Target, a LysM domain-containing protein from Venturia: MRTFGLLALSPALVAGAVLDSRQVGNGLPKNTIQGCDVQAIATEVENCASLARLYRLTLAQFITYNPSVGLDCAHFTPGTAYCVHVQTEPKTLVKPLPQVTKKAPGKNYGGISSCDFWQKVFPGDLKDKKKTCDGLAKLWGIDDATLHKYNTGLAPGCANIEAGSYLCMRVAQ

Starting binder: DIERYKRDLRRSVGFLIANGKSRFSRRELMRPAEEKIEAFMRRLRSAGMSKKDVIEERRASLDEVERLL

Structure prediction before any mutation:
Amino acid sequence: MRTFGLLALSPALVAGAVLDSRQVGNGLPKNTIQGCDVQAIATEVENCASLARLYRLTLAQFITYNPSVGLDCAHFTPGTAYCVHVQTEPKTLVKPLPQVTKKAPGKNYGGISSCDFWQKVFPGDLKDKKKTCDGLAKLWGIDDATLHKYNTGLAPGCANIEAGSYLCMRVAQ
Amino acid sequence: DIERYKRDLRRSVGFLIANGKSRFSRRELMRPAEEKIEAFMRRLRSAGMSKKDVIEERRASLDEVERLL
């Protein structure tokens, strides 16, 4: 598939702009802040902090707008629309708790305990392990030192990676 | 499930554009759209898409966003 099909979502292709406020309203959690005027749909690679950052929100602002996620964002749910802009900023913001982490789905390289995203290593990644390392670090916007900080048992140049294992690519805030 | 991830990105980015136009300028929407595309590329990579295919999908996705904006 060459394109991801944004044309199917354009107002010209779907009468009434399928992604308008009407569609969002059906997906909003009940406790969403009053006065929300822009929402965003969460995806599986986002967490509260990363979605908040997309819209230049602090984590505290995002949770205040969207109490349903919980103070530690344990209830952040991909596929859900969350509020990312309000007409009137609340006077008081909640204080976030330490954010939820994720356990490795399997074999890993000493992944940091605060990890919240695990990248599977595939057989094709082993053809050029250093290139795989550099490419993944670049994709995630981290440097090599950070990758090894997240994966303390990872050899230089990813020399010891194996198919079916997992690399930590992101830590919870 | 690469096809499901592409569908989810399509919905998420299209929603950002349609929902945000009344509040944000074209330039202000491009940044979050680009960041969502990057997040989607990470997901495709995590599902086993090759580096080359991810780069090509990213370019196609950005071209589509520019057409919508």

All structures and binding outcomes here are computed predictions, not measurements.

## Mutant 1

Would F15->Y, in binder helix 1, hurt binding?

Result: Yes, it is predicted to hurt. F15 nestles against target L19, V24, Q39, A40 and I41. This largely nonpolar patch may disfavor a hydroxyl, but the mutant cannot be placed reliably. The starting binder remains the parent.

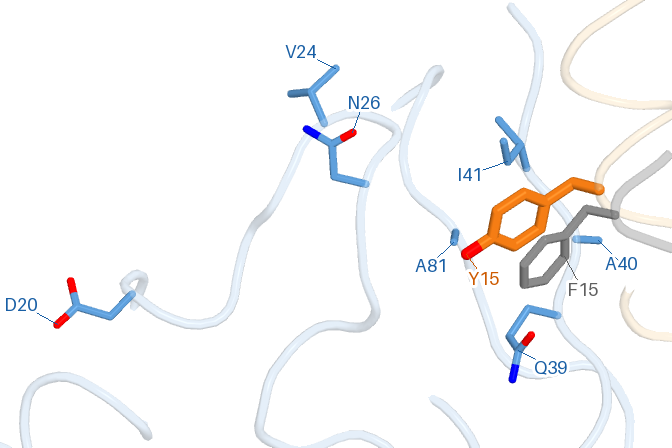
F15->Y, with the old side chain gray, the new one orange, and target residues including V24, Q39 and I41 blue. Dashes in these pictures mark polar contacts in a single prediction; some don't hold up in repeat predictions, and the text doesn't count them.

## Mutant 2

Would D8->L (helix 1) with P32->I (helix 2) loosen the binder's grip?

Result: No, the predicted grip improves greatly. Binder L8 removes a negative charge near target E44 and meets T43. Binder I32 adds target Y55 to proline's L54 contact. The binder repositions, gaining contacts that include a hydrogen bond from its R31 to the target's L54 backbone. Less repulsion and a steadier helix may both contribute. This becomes the parent.

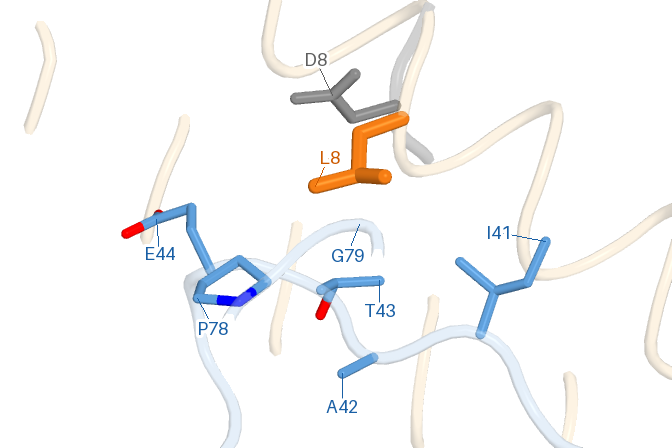
D8->L beside target T43 and E44.

## Mutant 3

Can R11->P (helix 1) with F40->Y (helix 2) be considered beneficial?

Result: No, it is predicted to be highly detrimental. The binder shifts, and position 11 trades target I41 and a hydrogen bond to the G79 backbone for glancing contacts with V14 and V18. Position 40 loses target T43. Proline may distort the helix, though neither replacement is tested alone.

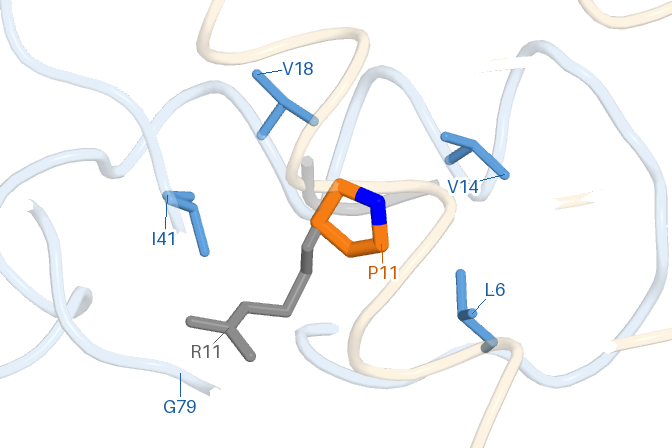
R11->P with target V14, V18, I41 and G79.

## Mutant 4

Is R31->I, in helix 2, an upgrade?

Result: No, it is a large predicted downgrade. R31 hydrogen-bonds to the target's L54 backbone, whereas isoleucine finds no lasting contact. That bond apparently outweighs the cost of sitting near the target's positive R56.

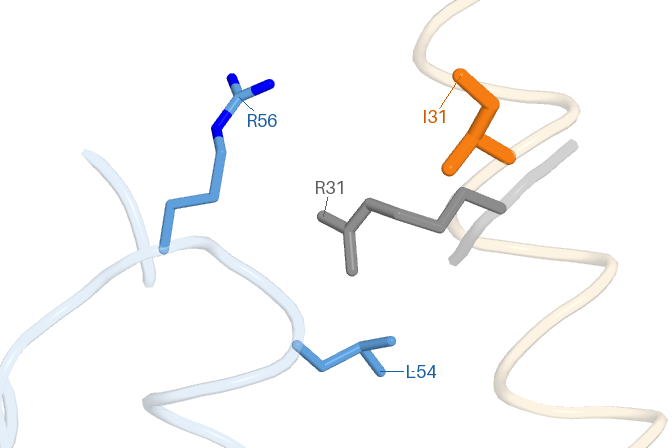
R31->I with target L54 and R56.

## Mutant 5

Does the version with Y5->I (helix 1) and R59->K (helix 3) bind better than the parent?

Result: Yes, it is modelled as the better binder. Y5 rests against target E44, which isoleucine only grazes, and position 59 has no stable contact either way. Binder F15 gains target V24, while two other contacts lapse. These changes do not clearly explain the gain. Both replacements carry forward.

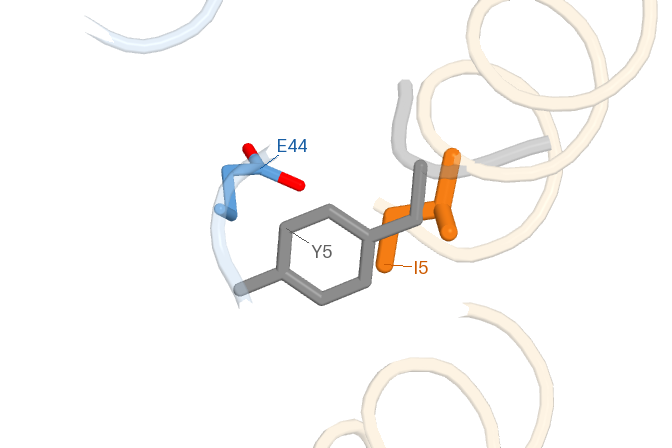
Y5->I beside target E44.

## Mutant 6

Would L16->F (helix 1) with R45->D (helix 2) hurt how the binder sticks?

Result: Yes, it is predicted to hurt badly. Position 16 keeps target Y55, and position 45 keeps L139 but loses its salt bridge to D125. Binder K51 picks up that partner. The charge reversal is a plausible cause, though the bulkier F16 could contribute.

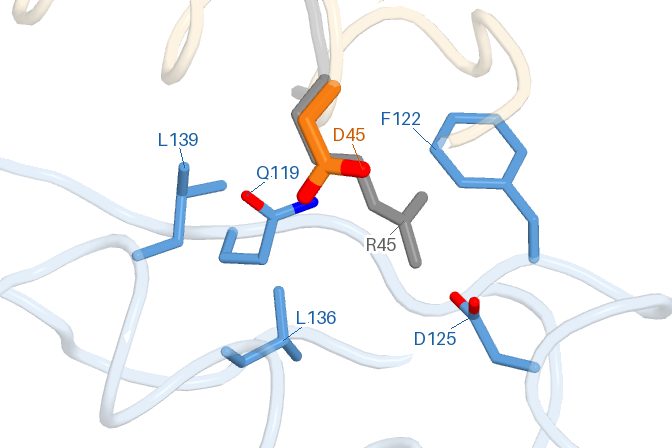
R45->D with target D125 and L139.

## Mutant 7

Would R42->L (helix 2) with E64->N (helix 3) weaken the grip?

Result: Yes, binding is expected to weaken. Leucine still lies against target L139 and W140, but cannot supply arginine's hydrogen bond to the L139 backbone. Position 64 loses target L6, and binder E28 loses its salt bridge to target R56. Any of these losses may matter.

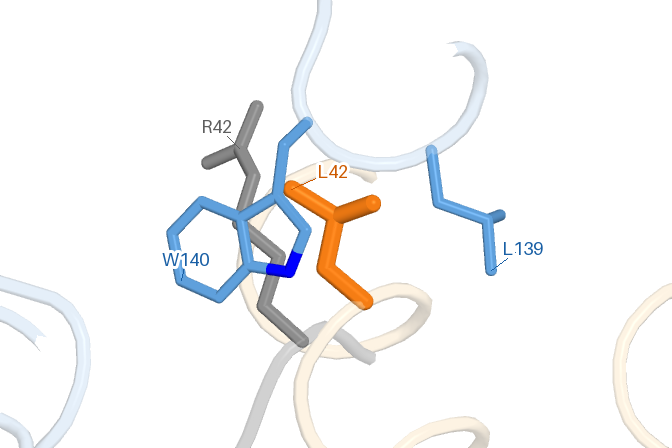
R42->L beside target L139 and W140.

## Mutant 8

Does R11->M, in helix 1, benefit target engagement?

Result: Yes, it is predicted to be beneficial. Arginine leans on target I41, while methionine only brushes L9, V14 and I41. The binder resettles, losing two contacts elsewhere but bringing its R10, V13 and E64 against target F4. An uncharged, helix-friendly side chain may suit these greasy surroundings better. This becomes the parent.

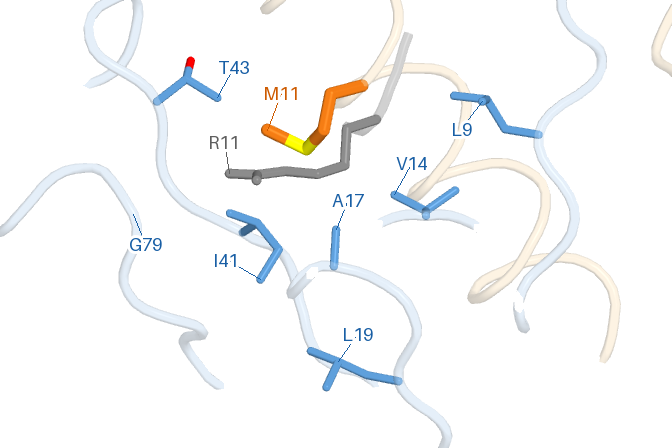
R11->M with target L9, V14 and I41.

## Mutant 9

Is N19->M (helix 1) with K36->Q (helix 2) an upgrade?

Result: No, it is a computed downgrade. As the binder shifts, position 19 loses faint contacts with target V38 and Q39. Neutral Q36 gives up lysine's salt bridge to target E46 and most of its contact with L54. The lost charge pair is a likely, but unisolated, cause.

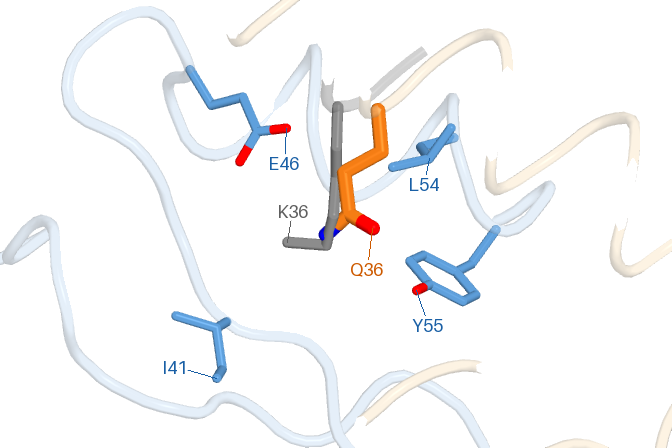
K36->Q with target E46 and L54.

## Mutant 10

Do M41->V and R42->W, both in helix 2, make a better binder than the parent?

Result: No, they make a far poorer one in the prediction. Position 41 loses a light touch on target L139. Tryptophan spreads across target Q119, L136, L139 and W140, but the hydrogen bond to the L139 backbone disappears and the binder moves. Broader contact seemingly cannot compensate.

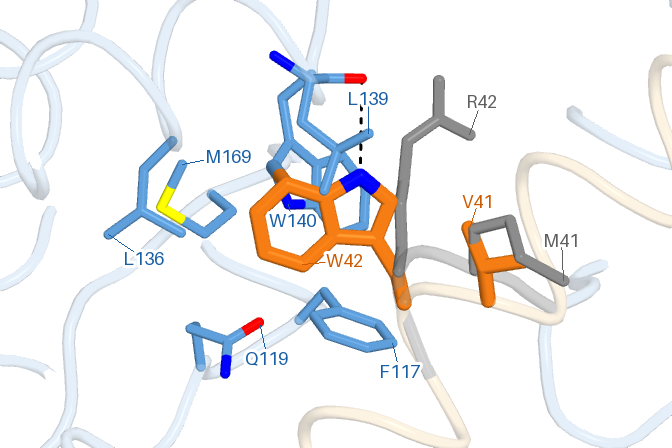
R42->W and M41->V with target Q119, L136, L139 and W140.

## Mutant 11

Would R43->K, in helix 2, hurt binding?

Result: Yes, it is predicted to hurt severely. Lysine preserves the contacts with target E44 and V45, salt bridge included. However, binder R42 loses its hydrogen bond to target L139, and binder R45 loses target D125 and L139. Arginine's longer reach may help keep these neighbors aligned.

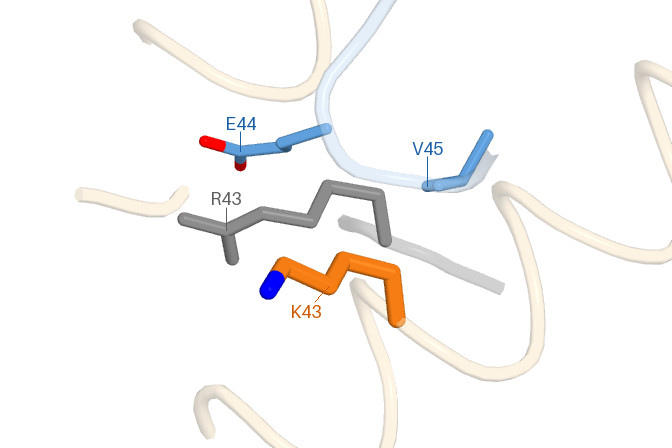
R43->K beside target E44 and V45.

## Mutant 12

Would E57->R, in helix 3, loosen the binder's hold?

Result: Yes, the modelled hold weakens. E57 skims target R2 and T3, while arginine holds neither. The binder shifts, its R10 and V13 leaving target F4 as its S12 gains target I41. Repulsion from target R2 is one possible explanation.

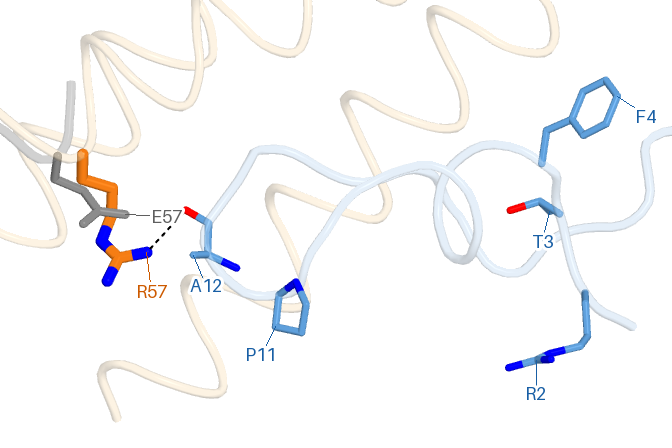
E57->R with target R2, T3 and F4.

## Mutant 13

Can V13->D (helix 1) with R45->K (helix 2) be regarded as helpful?

Result: No, the pair is computed to be very harmful. Aspartate loses valine's contact with target F4, and binder R10 and E64 also leave that ring as the binder moves. Lysine retains target D125, L136 and L139, but the backbone hydrogen bond to Q119 lapses. Charge probably suits the ring poorly, though either replacement could be responsible.

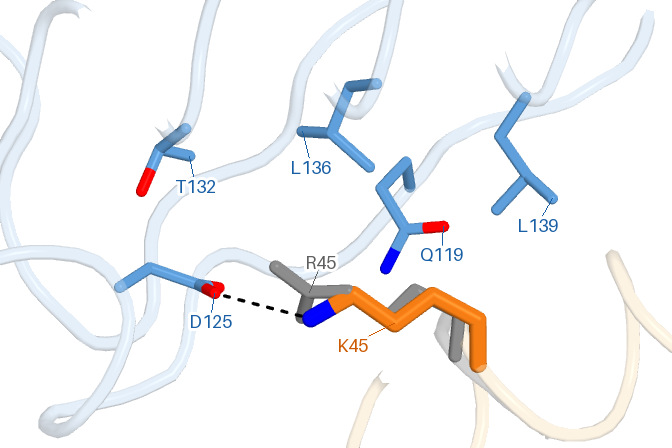
R45->K with target Q119, D125 and L139.

## Mutant 14

Is A39->F with S46->H, both in helix 2, an upgrade?

Result: No, it is a steep predicted downgrade. Position 39 still meets target V45, while position 46 exchanges F117 for marginal contact with Q119 and F122. The binder also slips off target F4. Larger side chains may crowd this helix face.

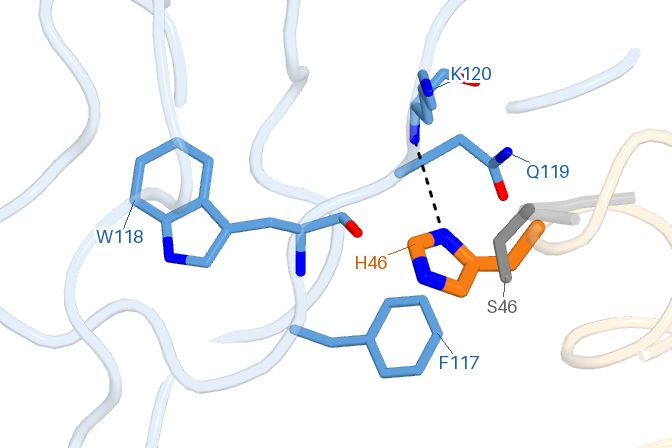
S46->H with target F117 and Q119.

## Mutant 15

Does the version with E35->K and R45->E, both in helix 2, outperform the parent?

Result: No, its predicted binding is much poorer. K35 keeps target L54 but loses the salt bridge to R53. In the shifted binder, E45 retains none of arginine's contacts, including the bridge to target D125. Both reversals give a residue the same charge as its former partner, which probably explains the decline.

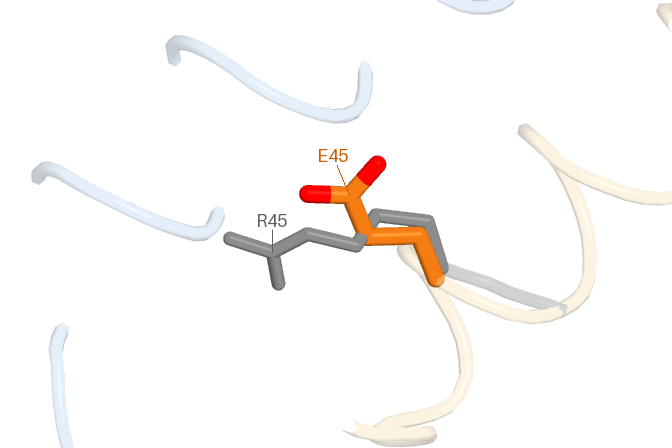
R45->E, with the old binder overlaid on the new pose and no target residue near enough to draw.

## Mutant 16

Would L9->N (helix 1) with E57->D (helix 3) hurt binding?

Result: Yes, it is expected to hurt. Position 9 drifts from grazing target F4 to grazing T43, and the shorter D57 misses target R2 and T3. Binder F40 and E64 lose target T43 and F4, respectively. The replaced residues touch the target so lightly that the effect may be indirect.

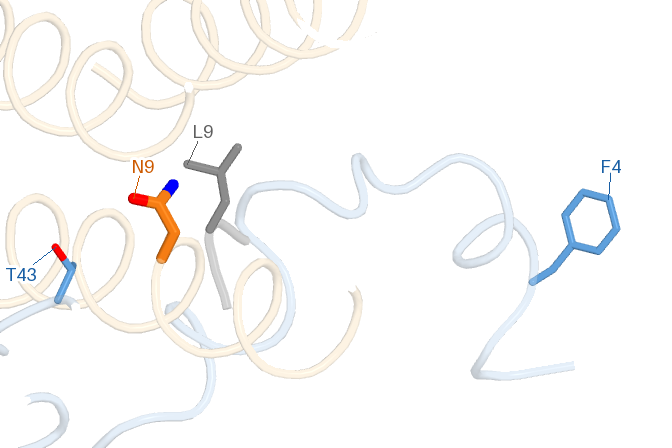
L9->N with target F4 and T43.

## Mutant 17

Is R42->Y, in helix 2, beneficial for engagement?

Result: No, it is predicted to be strongly detrimental. Tyrosine keeps arginine's contacts with target L139 and W140 and hydrogen-bonds to both backbones, so local contacts do not explain the drop. The lost positive charge may matter, as may a shift that pulls binder R10, V13 and E64 off target F4.

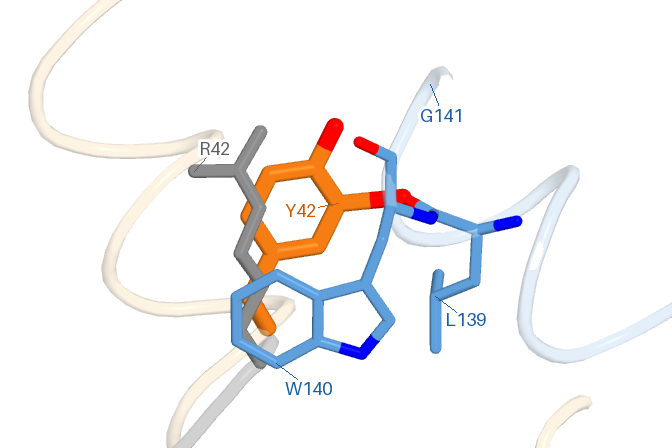
R42->Y beside target L139, W140 and G141.

## The resulting design

Mutant 8 is the best overall. It carries Y5->I, D8->L, R11->M, P32->I and R59->K, has a confidently modelled interface, and is predicted to bind far better than the starting binder.

Final sequence: DIERIKRLLRMSVGFLIANGKSRFSRRELMRIAEEKIEAFMRRLRSAGMSKKDVIEERKASLDEVERLL

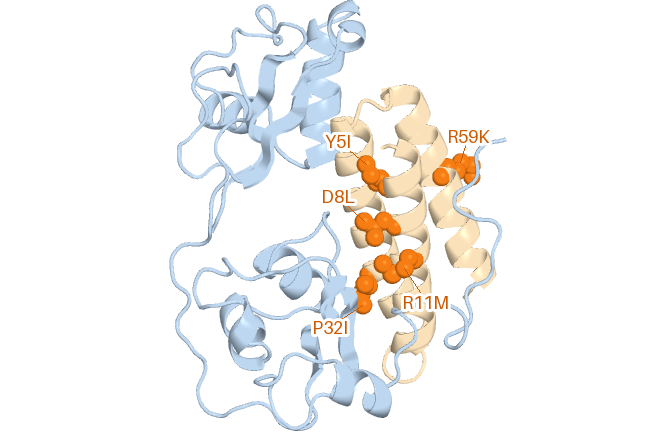
The final complex, with the target pale blue, the binder pale orange and side chains that differ from the start as orange spheres.

## What this target wants

The predictions favor an interface carried largely by binder helix 2. Arginine is preferred at 31, by the target's L54 backbone, at 42, by L139 and W140, and at 43, by E44. Paired replacements also suggest keeping binder E35, K36 and R45 opposite target R53, E46 and D125, respectively, and small side chains at 39 and 46.

Nonpolar side chains are favored elsewhere: binder M11 and F15 near target I41 and, on paired evidence, L8 by target T43 and I32 by target L54 and Y55. Binder R10, V13 and E64 gather around target F4, an arrangement that many poorer mutants disrupt.

The predictions argue against reversing salt-bridge charges, placing aromatic rings at 42 and, less certainly, putting proline inside helices. They also discourage treating lysine as equivalent to arginine, even where the immediate contacts survive.